The target was a DUF892 family protein from Marinobacter, or possibly one domain of it: MNKFSNRLTDCRSRLLDAEAILNHLHHPENLHHLLENCSPEVTIGAMIDKAWDLVANASGDCEAMTEASEEDLKAELHQTVRRLQGAAPESQETDSSSFAQHIDTIDEIHEQSRSMLCMLMLYLSQAREGGETLTESMLENYTWQLQANMERAIEASCALSENLRKGAAQ

The starting design was a 67-residue minibinder: RRRFRLRLLLEGSGNEREALLDYMDEFMRSFGQNDRFADFFRPLRNIFRKNLSSDNVSRFFRRLDRF

Backbone model:
Amino acid sequence: MNKFSNRLTDCRSRLLDAEAILNHLHHPENLHHLLENCSPEVTIGAMIDKAWDLVANASGDCEAMTEASEEDLKAELHQTVRRLQGAAPESQETDSSSFAQHIDTIDEIHEQSRSMLCMLMLYLSQAREGGETLTESMLENYTWQLQANMERAIEASCALSENLRKGAAQ
Amino acid sequence: RRRFRLRLLLEGSGNEREALLDYMDEFMRSFGQNDRFADFFRPLRNIFRKNLSSDNVSRFFRRLDRF
Repeated sequence: MNKFSNRLTDCRSRLLDAEAILNHLHHPENLHHLLENCSPEVTIGAMIDKAWDLVANASGDCEAMTEASEEDLKAELHQTVRRLQGAAPESQETDSSSFAQHIDTIDEIHEQSRSMLCMLMLYLSQAREGGETLTESMLENYTWQLQANMERAIEASCALSENLRKGAAQ
Repeated sequence: RRRFRLRLLLEGSGNEREALLDYMDEFMRSFGQNDRFADFFRPLRNIFRKNLSSDNVSRFFRRLDRF
């Protein structure tokens, strides 16, 4: 329980920071300014690298939460087997499948977002080498999708926090 | 849940550029047929298909595999 709560808090904090970076990049006036007046591969690249680190660290928090959930499930399975061997009918224990659902959602979003950030860094590297470029509109949409991903992950983390609060009260 | 990453690593033997492009195709399928997503992601894939150096591809795989 405390392991979940601490990891969830760290995960949410990192996602909020990544969202702030991506929200800045997503805004067309900011993106235009960065592309026009700077070495975009240096400045935008540094922001993307930081966002990648934040999402990667949030993914580590998510993996820790998944490992703890697996341990809890293994313990419940062993207890269930003992009850079935006793030949007593057991009512289905109330469990929150939304727990696993929210963790899976966060993990999926982290994987997708890490991949997109990594591809954006790759794009910046090839553009620095004189390669073909995306339009500003395409880059805006790319960063918008990343920012939207962070919002979805934050929403899922809030739902998971509520589930933990309910479980603690019971 | 790690199927994209594991599949890419298993298929990366022989030609990293081709593995990257296959990974991007799988990535587009996981987002469905969202027109807004395709408008930027398909051009990005075309850029990588045409212009990507082997050094850049190797950096991509190393960064993606960082755990």

The site was mostly helical. Its hydrophobic middle, including target Met116, Met119, Leu122, Tyr123, Met138 and Tyr142, met phenylalanines and aliphatic side chains from the binder's second, third and fourth helices. Polar residues and a loop carrying target Glu132, Thr133 and Leu134 bordered it. Below, residues numbered above 67 belong to the target, and the others to the binder unless stated otherwise. All structures and binding effects described here, however plausible, were computed rather than measured.

The first candidate put isoleucine in place of Pro43, in helix 3, and the complex was predicted to be about as stable as before. Either side chain rested against Met138, while Phe37 and Phe40 lost touch with Met116. The starting design remained the baseline, the best design so far and the one on which each new edit was made.

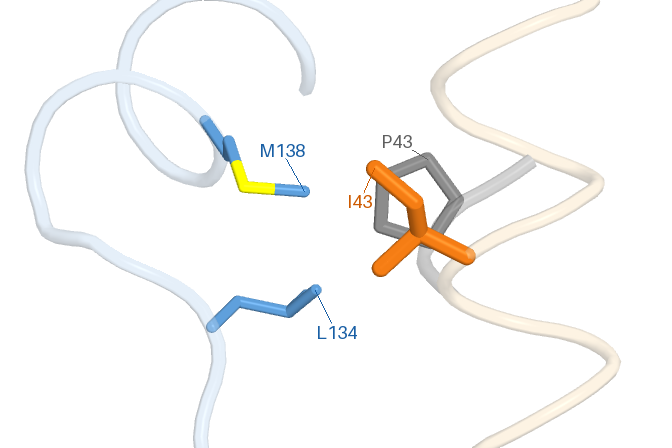
Isoleucine (orange) in place of binder Pro43 (gray), with target Leu134 and Met138 (blue). Here and below, any dashes link polar atoms that lie close in one sampled model; a bond that most other predictions lack is treated as absent in the text.

The model suggested that leucine in place of Phe4 had little effect on recognition of the target. The ring, in the N-terminal loop, had lain against Glu111, whereas leucine found no lasting partner. That contact apparently counted for little, and the edit was not kept.

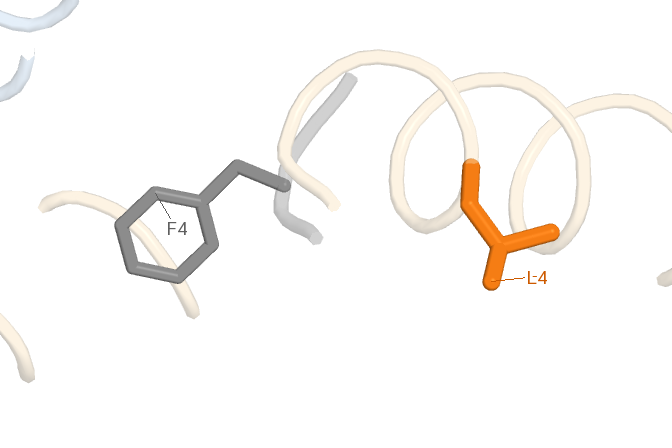
Leucine in place of binder Phe4, with the old binder laid onto the new pose.

With asparagine in place of Arg36, in helix 3, binding was expected to be comparable. Arginine had hydrogen-bonded to Asn141 and leaned on Trp144, and the shorter asparagine did neither. New contacts at the binder's two ends may have compensated, but the baseline stood.

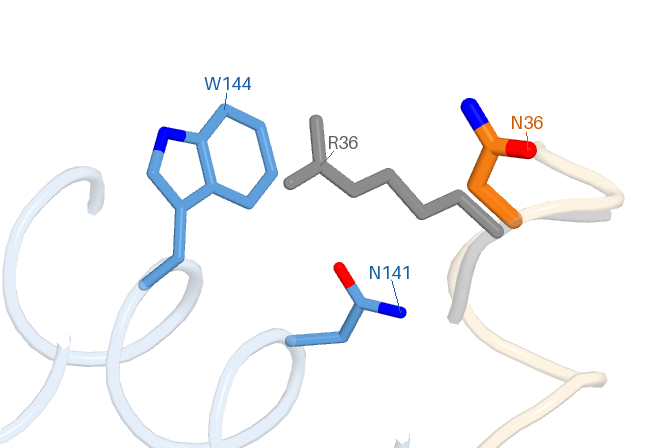
Asparagine in place of binder Arg36, with target Asn141 and Trp144.

When the binder acquired threonine in place of Pro43, the modelled complex was about as stable as before. Threonine still touched Met138, so a small, partly polar side chain seemed adequate in this setting. Proline stayed.

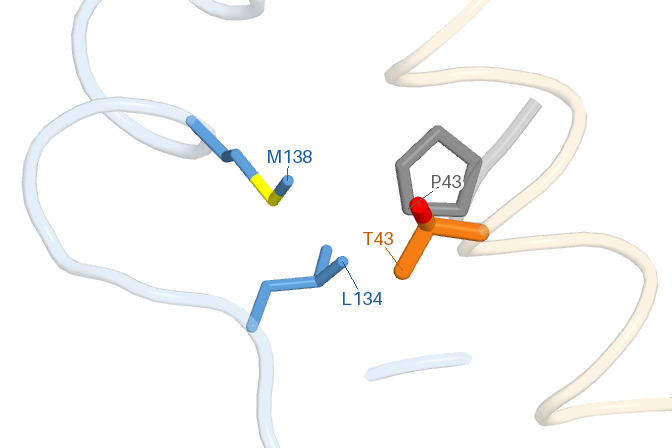
Threonine in place of binder Pro43, with target Leu134 and Met138.

Tyrosine in place of Phe31, in helix 2, was predicted to enhance recognition. The ring kept its contacts with Gln112 and Gln145 and added a hydrogen bond to Gln112. Tyrosine's hydroxyl plausibly suited this polar border, where glutamine amides offer partners that a phenylalanine ring cannot use as well. Elsewhere, Lys50 formed a salt bridge with Glu132. This candidate became the baseline.

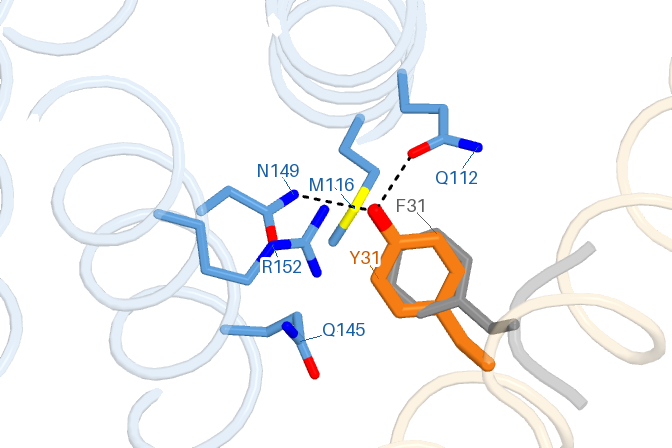
Tyrosine in place of binder Phe31, with target Gln112, Met116, Gln145, Asn149 and Arg152.

With tyrosine in place of Phe41, in helix 3, predicted binding was comparable. Both rings sat against Met119, and this hydroxyl made no hydrogen bond to the target, which may be why it added nothing. The edit was set aside.

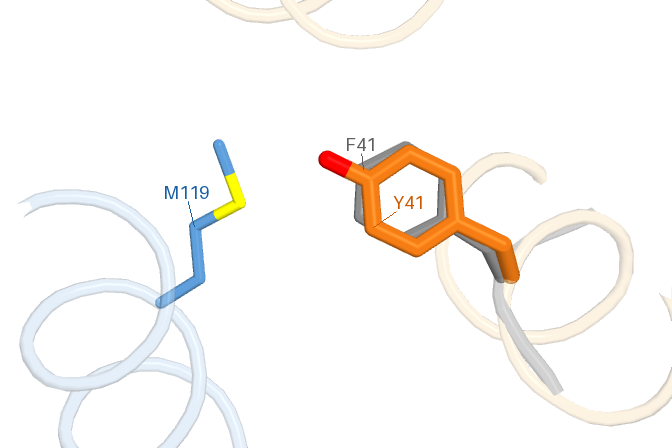
Tyrosine in place of binder Phe41, with target Met119.

Once the binder had glutamine in place of Ile47, the complex was predicted to be far less stable. From helix 3, isoleucine had nestled against Gln126 and the loop residues Glu132, Thr133 and Leu134. Glutamine touched only Tyr123 and Glu132, and Asn56 lost its hydrogen bond to Glu129. The niche beside the loop probably needed a branched hydrophobic group, so a flexible amide was a poor substitute.

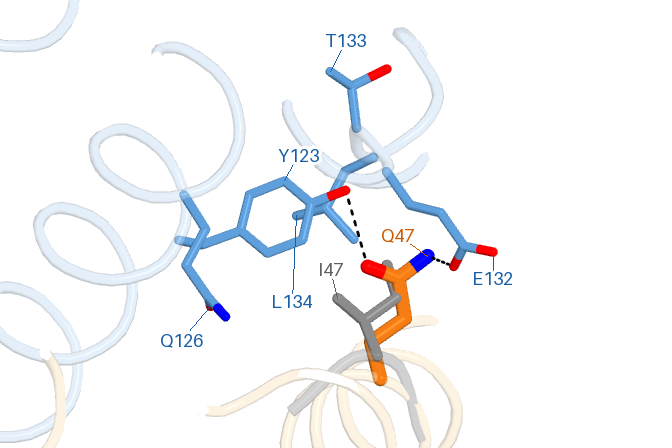
Glutamine in place of binder Ile47, with target Tyr123, Gln126, Glu132, Thr133 and Leu134.

The model suggested that isoleucine in place of Pro43, now alongside Tyr31, hindered recognition. The Met138 contact survived, but Tyr31 lost its hydrogen bond to Gln112 and its contact with Gln145. An edit that had been neutral may have become costly because there was now a distant interaction to disturb.

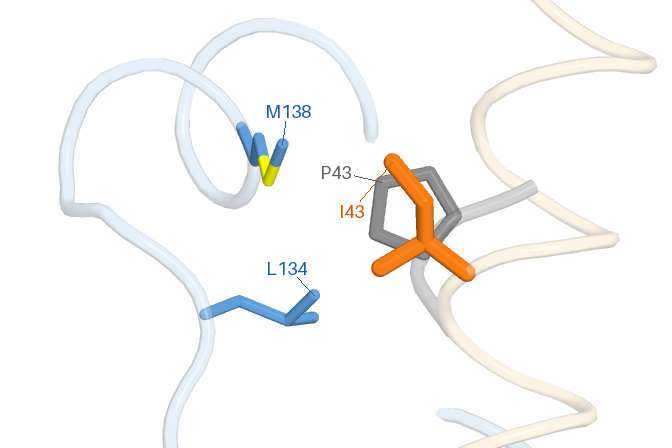
Isoleucine in place of binder Pro43, with target Leu134 and Met138.

With alanine in place of Arg63, in helix 4, binding was expected to be similar. Arginine had lain along Cys118 and Met121, while alanine only grazed the target's Trp52 and Cys118. A new backbone hydrogen bond between Leu64 and Arg114 perhaps offset the loss. The baseline did not change.

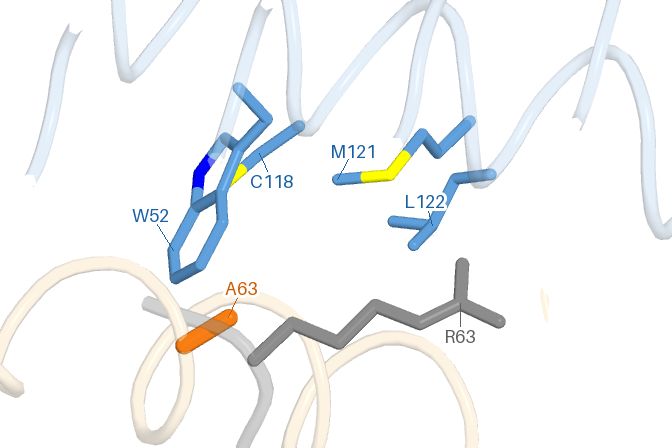
Alanine in place of binder Arg63, with target Trp52, Cys118, Met121 and Leu122.

When the binder acquired leucine in place of Pro43, the computed complex was less stable. Leucine kept the Met138 contact, but Tyr31 lost the same interactions as it had with isoleucine. Extra bulk here, or the loss of proline's constraint, may have altered how the helices settled on the target.

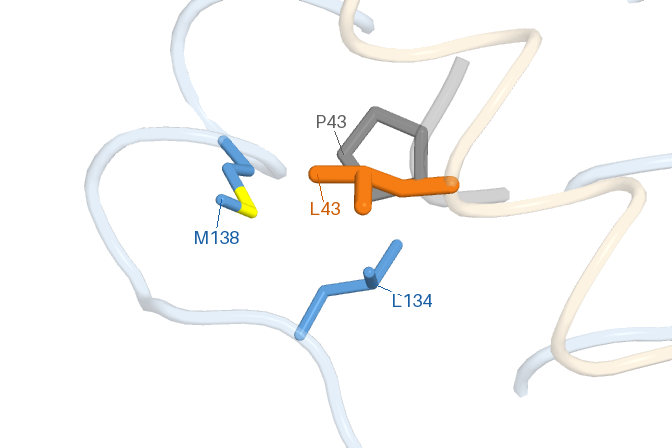
Leucine in place of binder Pro43, with target Leu134 and Met138.

Isoleucine in place of Leu6, in helix 1, left modelled recognition about the same. Leucine had no consistent target contact and its isomer merely brushed Glu111, so there was apparently little to gain or lose. Leucine was retained.

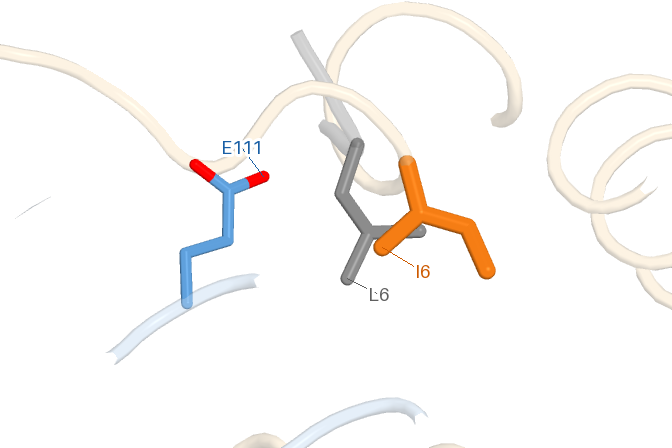
Isoleucine in place of binder Leu6, with target Glu111.

With asparagine in place of Phe41, binding was predicted to be poorer. Asparagine gained a hydrogen bond to Tyr142 but gave up the contact with Met119, and both Tyr31 and Arg36 lost their hydrogen bonds to the target. Since tyrosine had been tolerated here, a large ring against the methionine seemed worth more than a new polar bond.

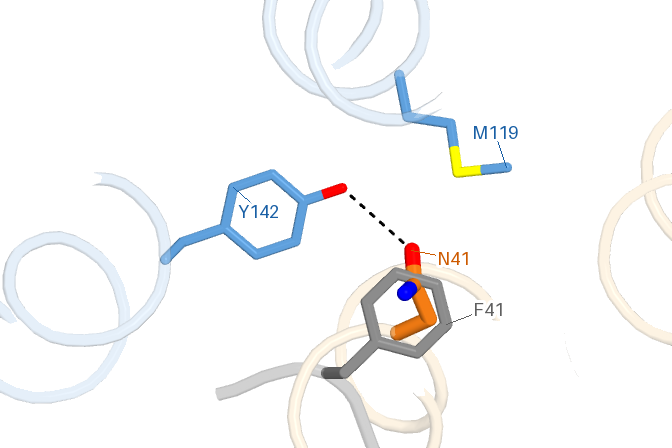
Asparagine in place of binder Phe41, with target Met119 and Tyr142.

Given tyrosine in place of Arg36, the binder was expected to form a less stable complex. The ring still lay against Asn141 and Trp144, but the hydrogen bond to Asn141 disappeared, as did the one from Tyr31 to Gln112. Asparagine at position 36 had earlier shed the Asn141 bond without penalty, so the disturbance of Tyr31 may have mattered more.

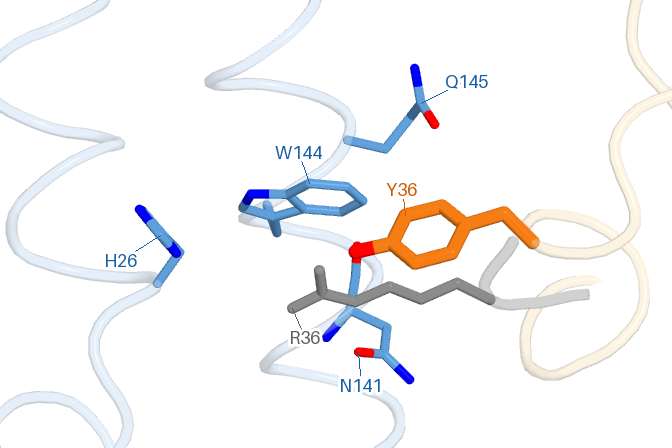
Tyrosine in place of binder Arg36, with target His26, Asn141, Trp144 and Gln145.

The model suggested that tyrosine in place of Arg1 hindered recognition. Neither residue held a steady contact with the target from this terminal position, and the contacts did not explain the result.

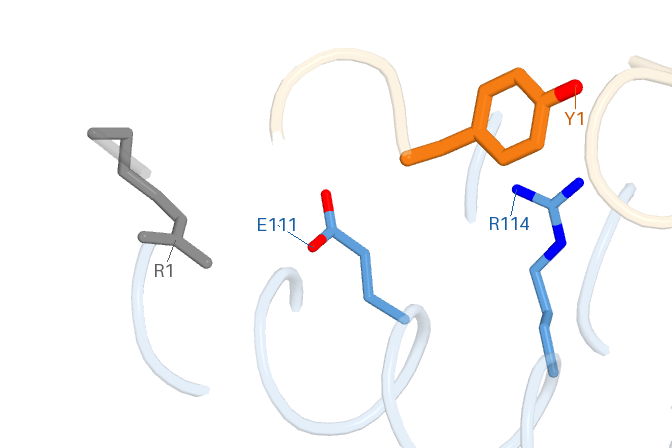
Tyrosine in place of binder Arg1, with target Glu111 and Arg114 and the old binder laid onto the new pose.

With histidine in place of Arg1, computed binding was comparable. Histidine only skimmed the target's Glu67, where arginine had lacked a steady partner. Because histidine is mostly uncharged at neutral pH, loss of charge alone seemed unlikely to explain the tyrosine result. Arginine stayed.

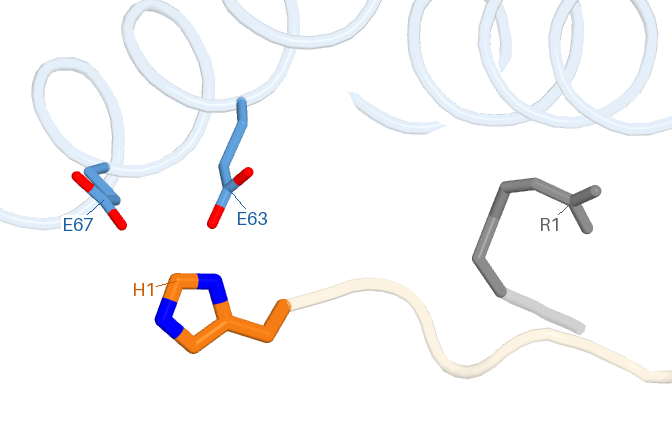
Histidine in place of binder Arg1, with target Glu63 and Glu67 and the old binder laid onto the new pose.

When the binder acquired proline in place of Arg36, the complex was predicted to be far less stable. The contacts with Asn141 and Trp144 vanished, along with the hydrogen bond from Tyr31 to Gln112. Proline lacks a backbone amide hydrogen and restricts the chain, so strain in helix 3 may explain why it fared worse than the other replacements here.

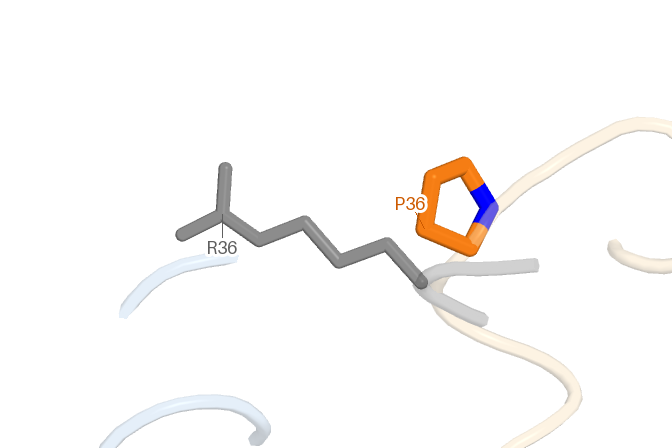
Proline in place of binder Arg36, with the old binder laid onto the new pose.

Arginine in place of Lys50, in helix 3, enhanced recognition in the model. Both residues formed a salt bridge with Glu132, but arginine's broad guanidinium group may have offered better geometry. Asn51 also came against Glu132, Phe41 against Tyr142 and Phe4 against Cys118, although Tyr23 and Phe27 drew away from Met119. This candidate, carrying Tyr31 and Arg50, became the baseline.

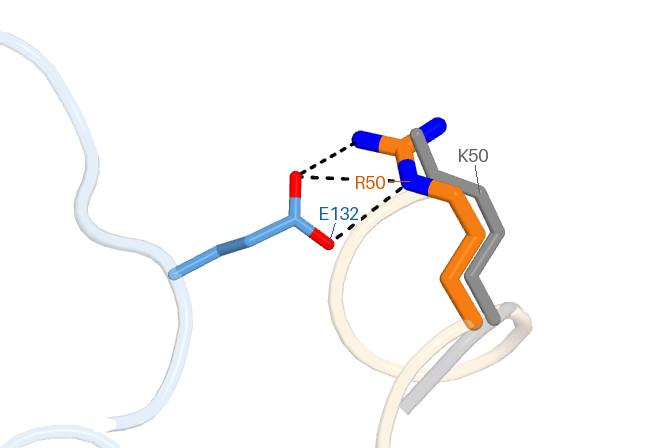
Arginine in place of binder Lys50, with target Glu132.

With isoleucine in place of Pro43 on this baseline, binding was expected to be poorer. The Met138 contact again persisted, but the binder shifted on the target, and Phe4 parted from Arg114, Ser115 and Cys118. The cost seemed to arise away from the edited residue, and proline was kept.

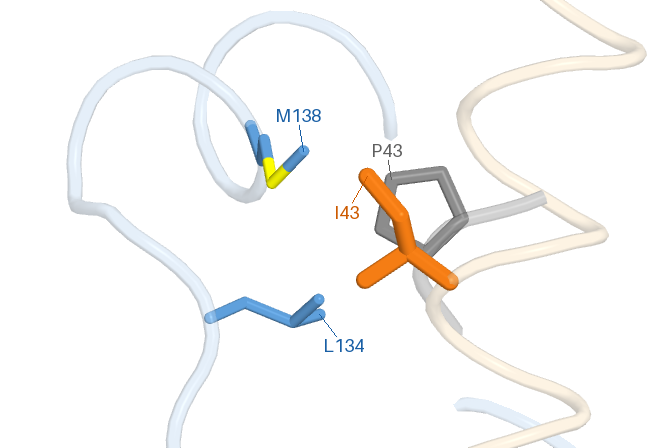
Isoleucine in place of binder Pro43, with target Leu134 and Met138.

The best design overall carried tyrosine in place of Phe31 and arginine in place of Lys50, and was predicted to be far better than the start, with a confidently modelled interface: RRRFRLRLLLEGSGNEREALLDYMDEFMRSYGQNDRFADFFRPLRNIFRRNLSSDNVSRFFRRLDRF

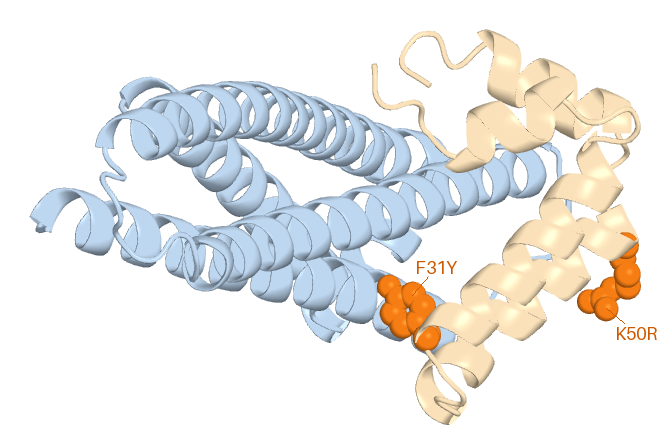
The whole final complex, with the target pale blue, the binder pale orange and the side chains that differ from the start as orange spheres.

Taken together, the predictions favored a hydrophobic center with well-matched polar edges. In the final model, binder Phe27, Phe37, Phe40, Phe41, Leu44, Phe48 and Phe60 covered the target's methionine-rich surface. Of these, only position 41 was varied, and it favored an aromatic ring. Position 47 favored branched, hydrophobic isoleucine against the target loop. At the edges, the predictions preferred arginine at 50, facing Glu132, and tyrosine at 31, among the target's amides. Tyr31 bonded to Asn149 rather than Gln112 in the final model, so its exact partner was uncertain.

Positions 4, 6 and 63 tolerated the single replacement tried at each. The predictions argued against glutamine at 47 and proline at 36 most strongly, and also against asparagine at 41, tyrosine at 1 or 36, and, once Tyr31 was present, isoleucine or leucine in place of Pro43.